Biochemist: The target is the uncharacterized protein MT2299 from Mycobacterium tuberculosis.

Target sequence: MPIATVCTWPAETEGGSTVVAADHASNYARKLGIQRDQLIQEWGWDEDTDDDIRAAIEEACGGELLDEDTDEVIDVVLLWWRDGDGDLVDTLMDAIGPLAEDGVIWVVTPKTGQPGHVLPAEIAEAAPTAGLMPTSSVNLGNWSASRLVQPKSRAGKR

Starting minibinder: QQAAAAATPAARLALYRREHPEIVEEYRRKYGGEMDPEKFSKFATDYERKEERKEKQKELKKKKKQ

Backbone model:
Amino acid sequence: MPIATVCTWPAETEGGSTVVAADHASNYARKLGIQRDQLIQEWGWDEDTDDDIRAAIEEACGGELLDEDTDEVIDVVLLWWRDGDGDLVDTLMDAIGPLAEDGVIWVVTPKTGQPGHVLPAEIAEAAPTAGLMPTSSVNLGNWSASRLVQPKSRAGKR
Amino acid sequence: QQAAAAATPAARLALYRREHPEIVEEYRRKYGGEMDPEKFSKFATDYERKEERKEKQKELKKKKKQ
Repeated sequence: MPIATVCTWPAETEGGSTVVAADHASNYARKLGIQRDQLIQEWGWDEDTDDDIRAAIEEACGGELLDEDTDEVIDVVLLWWRDGDGDLVDTLMDAIGPLAEDGVIWVVTPKTGQPGHVLPAEIAEAAPTAGLMPTSSVNLGNWSASRLVQPKSRAGKR
Repeated sequence: QQAAAAATPAARLALYRREHPEIVEEYRRKYGGEMDPEKFSKFATDYERKEERKEKQKELKKKKKQ
């Protein structure tokens, strides 16, 4: 292990930004809760998509990200979304179709300072209109990911 | 003469009814009711963007399988 300099200054935090990305790329999948054999469908891919995030997710689940054309029940929808990508609520409603009842939608948006940035608050505001509940968000490099789930069935109503 | 008149939403809808009826039907399935040309125009733009992205991704997957 050639730690060329003993860089023990400071924060013993897992800084990520000072360490080569390979180790920290694997943290992306853990932050998203990706598990082996999950079926993960990718929506909104374009050339600006972060290949390190995609690769970490594929490595963690053990398979390729599925196309929108896949006819499967989906555990996780990975939705890349930028300002200018159209109607978010309509897109979320479409993504719910293949989603398992206990499945998750992660809406991944560029951070402030990046082209097409979208604030996590905008995602949280839109989610209820699409019938989804926002639960948390995480940082993934230059992207933010907002976690959305389906509400539970009504109980005790009649 | 042959100035490209700015395509109006109504002209755009008429074009899609002739050349891409599948997109018109998708709009009708999703929104129902009367065809609003302005809303349809935005829908068609979004639809075409999604199709372009899918084609780019398919081409990248083909190249990686060589």

Structural biologist: Every structure and binding outcome here is computed rather than measured.

Biochemist: With the starting binder as the template, what does Tyr31Phe/Arg49Asn do?

Structural biologist: It brings a large predicted loss. Binder Tyr31 gives up the hydroxyl that can hydrogen-bond to target Asp90, and position 49 sheds its positive charge beside the target's Gly84, Asp85 and Gly86 loop. The candidate cannot be placed reliably, and neither substitution can be blamed alone.

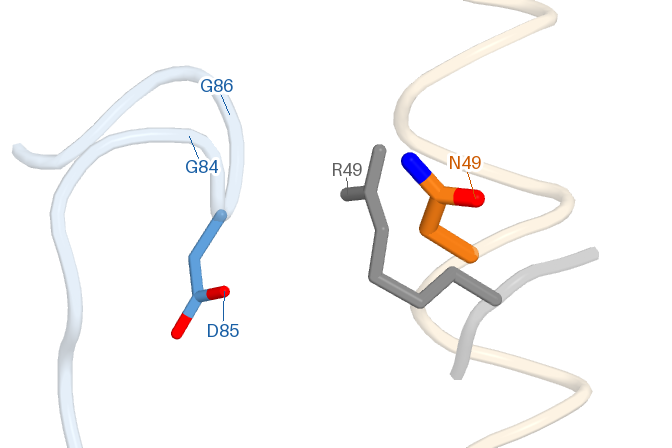
Arg49Asn, with the old side chain gray, the new one orange, and target Gly84, Asp85 and Gly86 blue. These views use one predicted model apiece and draw its polar contacts as dashes; the text goes by what most predictions agree on, which may be fewer bonds.

Biochemist: What about Gln57Phe, in the third helix?

Structural biologist: Predicted affinity decreases. Glutamine hydrogen-bonds to target Glu42 and rests against Trp45. Phenylalanine touches target Trp45 and Arg54 but cannot make that bond, and binder Lys56 slips off the tryptophan.

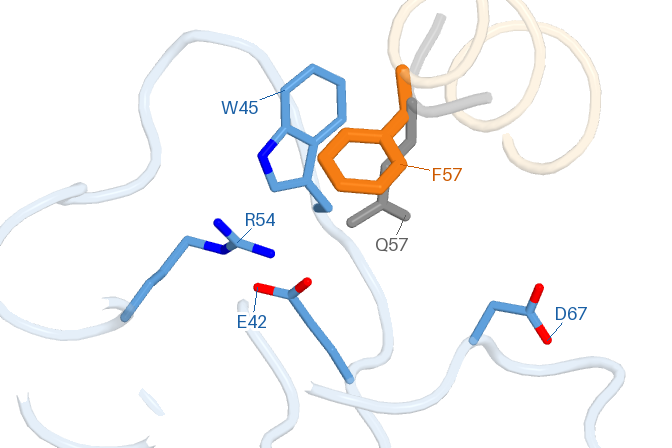
Gln57Phe with target Glu42, Trp45, Arg54 and Asp67.

Biochemist: And Gln57Tyr?

Structural biologist: Predicted affinity is about unchanged. Tyrosine preserves the bond to target Glu42 and lies against Glu42, Trp45 and Asp67. However, binder Arg53 and Lys56 lose contact with that tryptophan, perhaps offsetting the added packing. The template stays.

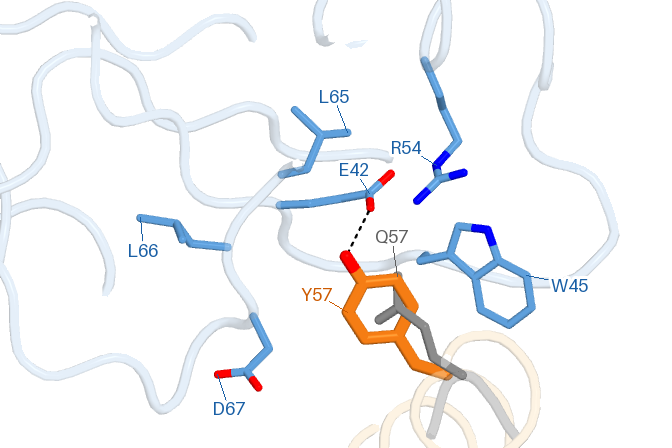
Gln57Tyr with target residues including Glu42, Trp45 and Asp67.

Biochemist: How does Tyr31Met fare, in the second helix?

Structural biologist: It is predicted to weaken binding. Tyrosine both packs against and hydrogen-bonds to target Asp90, whereas methionine finds no lasting partner. That suggests a ring with a polar tip suits this spot.

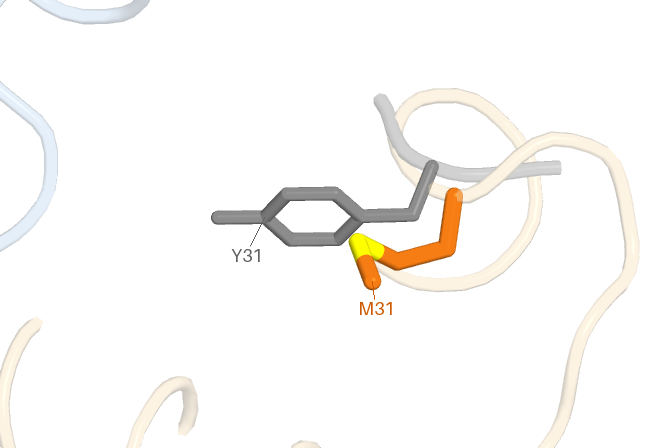
Tyr31Met, with the old binder overlaid on the new pose.

Biochemist: What happens with Asp46Thr, in the binder's third helix?

Structural biologist: Predicted affinity increases, and this candidate becomes the template. Aspartate only grazes target Gly86 and Asp87, while threonine hydrogen-bonds to the backbone of target Asp85 and Asp87. A small, neutral hydroxyl side chain probably suits this acidic loop better than another negative charge. Binder Lys42 and Thr45 also settle onto the loop, although Gln57 loses its bond to target Glu42.

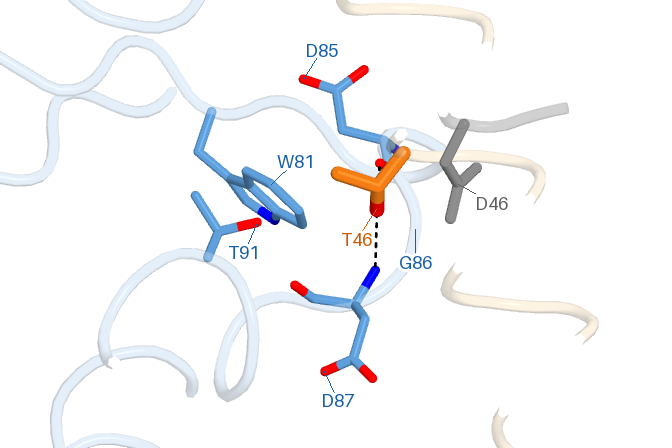
Asp46Thr with target Trp81, Asp85, Gly86, Asp87 and Thr91.

Biochemist: Does Ala3Leu, near the binder's amino terminus, matter?

Structural biologist: It gives a predicted loss. Neither residue holds a contact with the target, so there is no direct explanation. Elsewhere, contacts shift both ways: binder Lys30 loses a salt bridge to target Asp90, while binder Lys61 gains one to target Asp67.

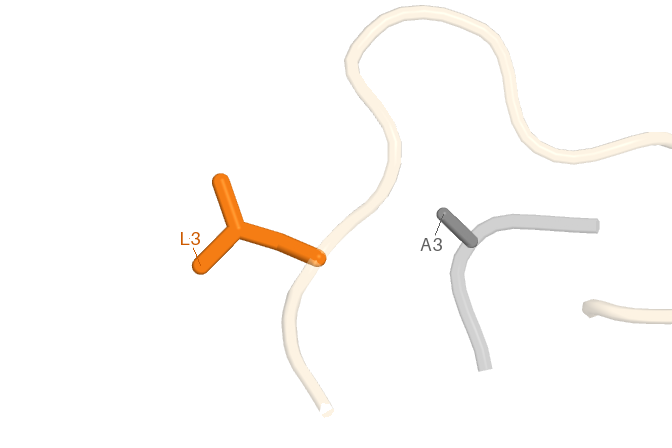
Ala3Leu, with the old binder superimposed on the new pose.

Biochemist: And Lys39Glu, in the third helix?

Structural biologist: Predicted affinity decreases sharply. Lysine only brushes target Asp87, and glutamate makes no stable contact. Reversing the charge plausibly causes repulsion from the acidic loop, which would fit binder Lys42 and Thr45 losing their packing there.

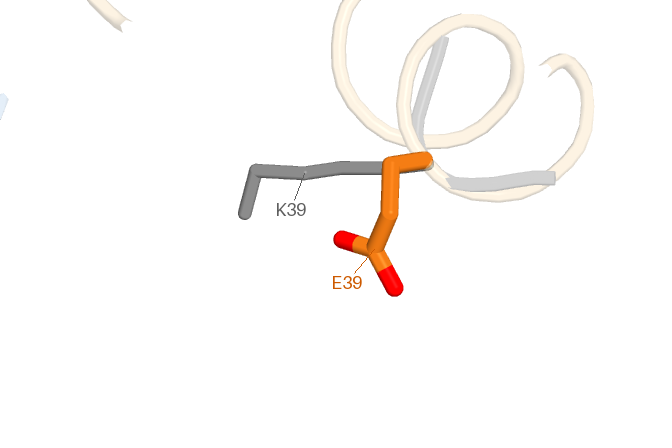
Lys39Glu, with the old binder overlaid on the new pose.

Biochemist: What does Gln57Arg do?

Structural biologist: Predicted binding holds about level, so the template is kept. Arginine stays against target Trp45 and adds a salt bridge to Glu42, but it also approaches the target's positive Arg54. Meanwhile binder Lys54 loses its bridge to target Asp69. These effects may cancel.

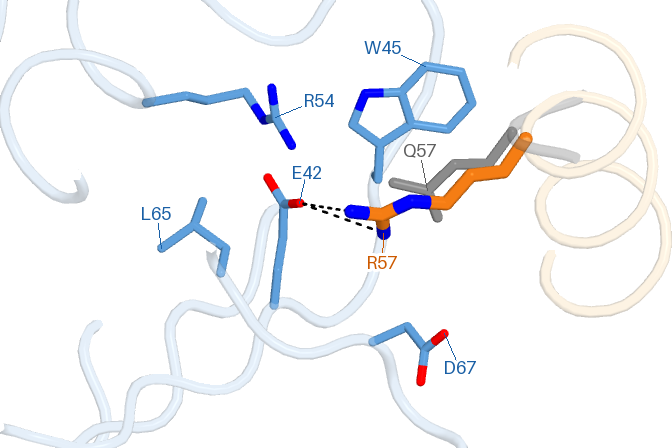
Gln57Arg with target residues including Glu42, Trp45 and Arg54.

Biochemist: How about Thr45Gln, earlier in that helix?

Structural biologist: That is a large predicted loss. Threonine nestles against target Asp85 and Gly86, but glutamine keeps no hold there, and neighbouring binder Thr46 loses its hydrogen bonds to the loop backbone. The longer side chain may not fit so close an approach.

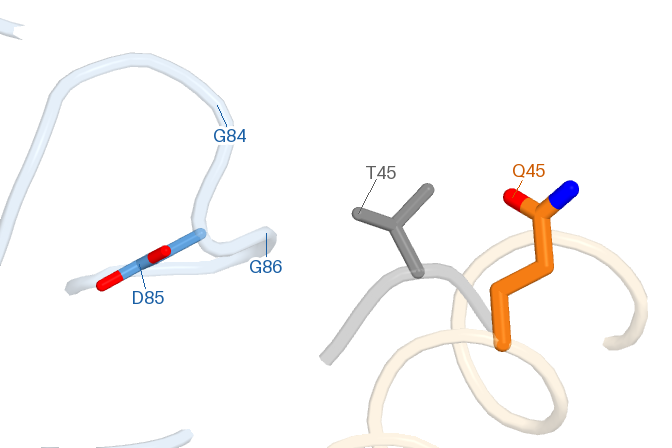
Thr45Gln with target Gly84, Asp85 and Gly86.

Biochemist: And Gln57Met?

Structural biologist: A slight predicted gain makes this the new template. Methionine lies against target Trp45, as glutamine does, and binder Lys56 adds packing against target Asp46. With the bond to target Glu42 already absent, a flexible, nonpolar side chain may sacrifice little and suit the tryptophan somewhat better.

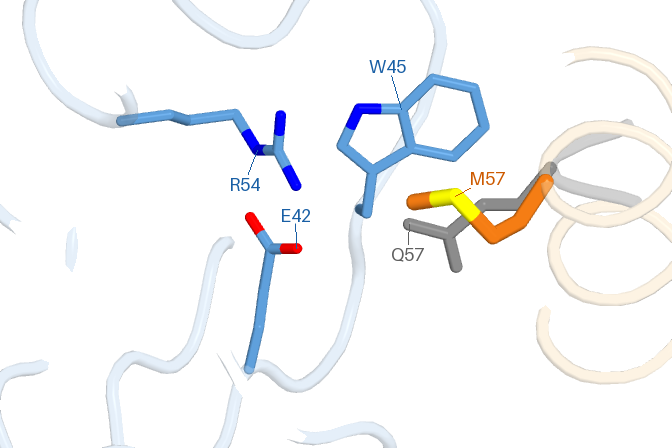
Gln57Met with target Glu42, Trp45 and Arg54.

Biochemist: What about Arg53Lys, one helical turn away?

Structural biologist: It is predicted to weaken binding greatly, leaving no dependable bound arrangement. Arginine lies along target Gly44, Trp45 and Asp46 and forms salt bridges with Asp46 and Asp85. Lysine keeps the charge, so the broad, flat guanidinium group, able to bond in several directions, is probably what matters.

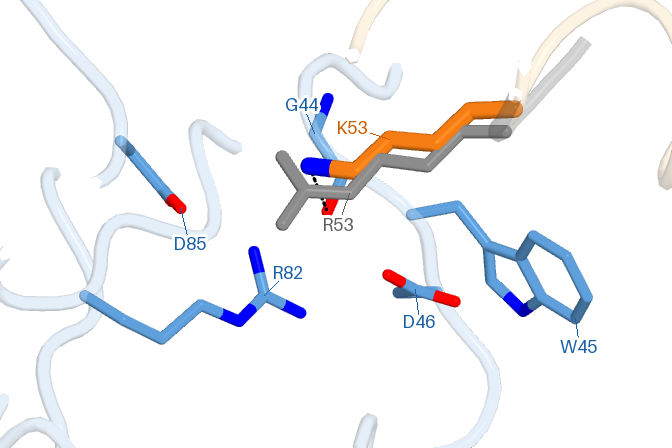
Arg53Lys with target Gly44, Trp45, Asp46, Arg82 and Asp85.

Biochemist: How does the candidate with His20Ala/Lys50Arg do?

Structural biologist: Predicted affinity increases slightly, and both substitutions enter the template. Binder position 20, in a loop, has no persistent target contact either way. In the third helix, Arg50 retains lysine's salt bridge to target Glu68, adds another to Asp94 and leans on Trp43. Binder Lys39 also pairs with target Asp87. Arginine looks the likelier contributor, but no candidate separates the substitutions.

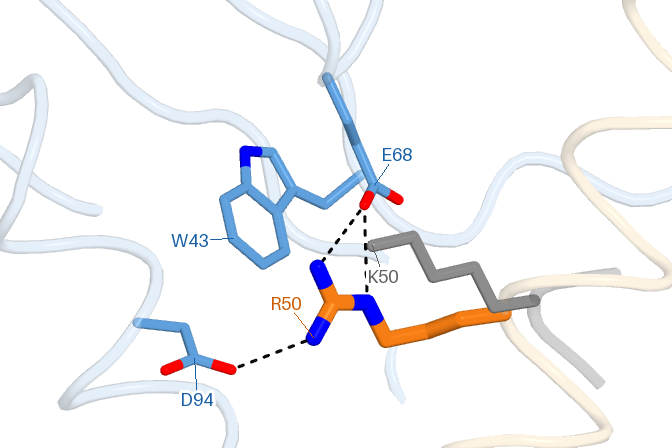
Lys50Arg with target Trp43, Glu68 and Asp94.

Biochemist: What does Ala3Leu do on this template?

Structural biologist: Predicted affinity decreases again. Position 3 still has no regular partner, yet binder Lys39, Lys42 and Phe43 lose contacts with target Asp87, Gly86 and Asp90, respectively. The contacts do not reveal why.

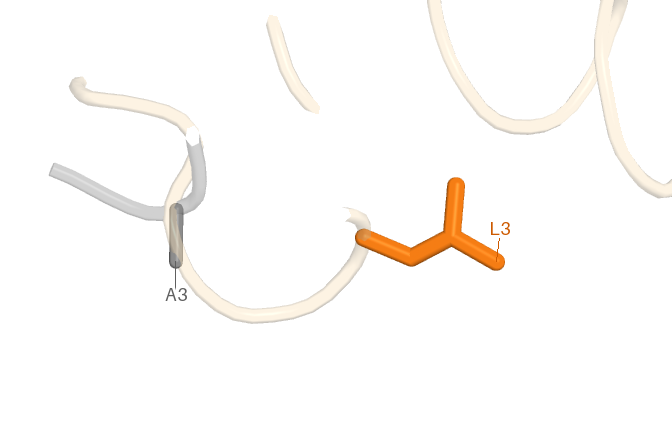
Ala3Leu, with the old binder laid over the new pose.

Biochemist: And Thr46Leu/Arg53Trp?

Structural biologist: The predicted loss is large, with no trustworthy placement on the target. Leucine lacks the hydroxyl for bonding to the backbone of target Asp85 and Asp87, and tryptophan cannot replace arginine's salt bridges to target Asp46 and Asp85. Either substitution, or both, could be responsible.

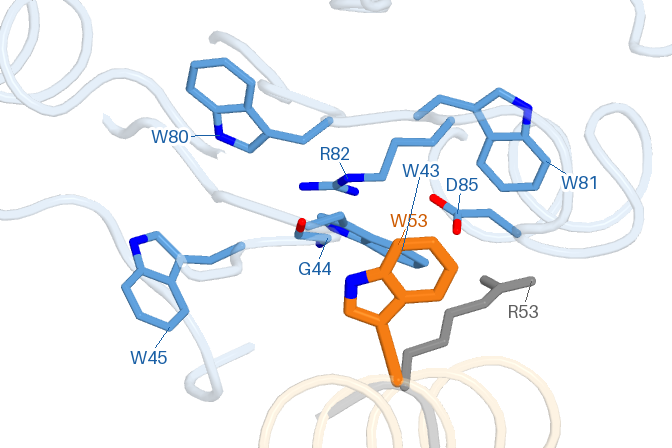
Arg53Trp, with the old binder overlaid on the new pose and target residues including Trp45, Arg82 and Asp85.

Biochemist: Which candidate comes out best overall?

Structural biologist: The one carrying His20Ala/Asp46Thr/Lys50Arg/Gln57Met, which shows a large predicted gain over the start and a confidently modelled interface.

Its sequence: QQAAAAATPAARLALYRREAPEIVEEYRRKYGGEMDPEKFSKFATTYERREERKEKMKELKKKKKQ

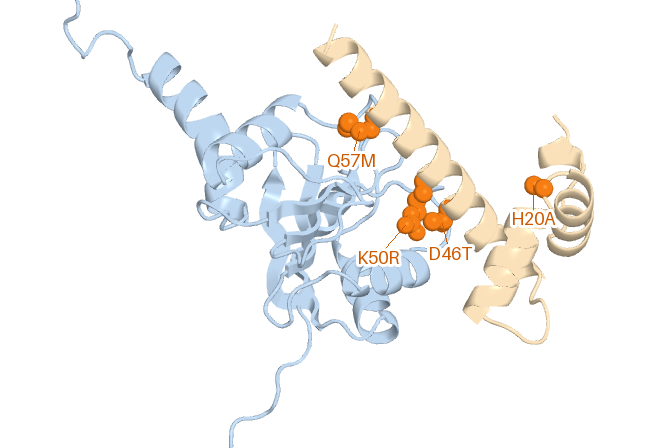
The final complex, with the target pale blue, the binder pale orange and side chains that differ from the start as orange spheres.

Biochemist: So what does this target want from a binder?

Structural biologist: The predictions favor a positively charged helix along its acidic surface. On the binder, that means arginine at 53 to bridge target Asp46 and Asp85, lysine at 39 near target Asp87, and probably arginine at 50 to reach target Glu68 and Asp94. They favor compact threonines at binder positions 45 and 46, which respectively pack against and hydrogen-bond to the loop around target Gly86. From the second helix, tyrosine at 31 suits target Asp90. Binder position 57, against target Trp45, is more tolerant, with a slight preference for methionine.

The binder choices they disfavor are negative charge at 39 or 46, glutamine at 45, methionine at 31, phenylalanine at 57, even the conservative lysine at 53 and, for unclear reasons, leucine at 3.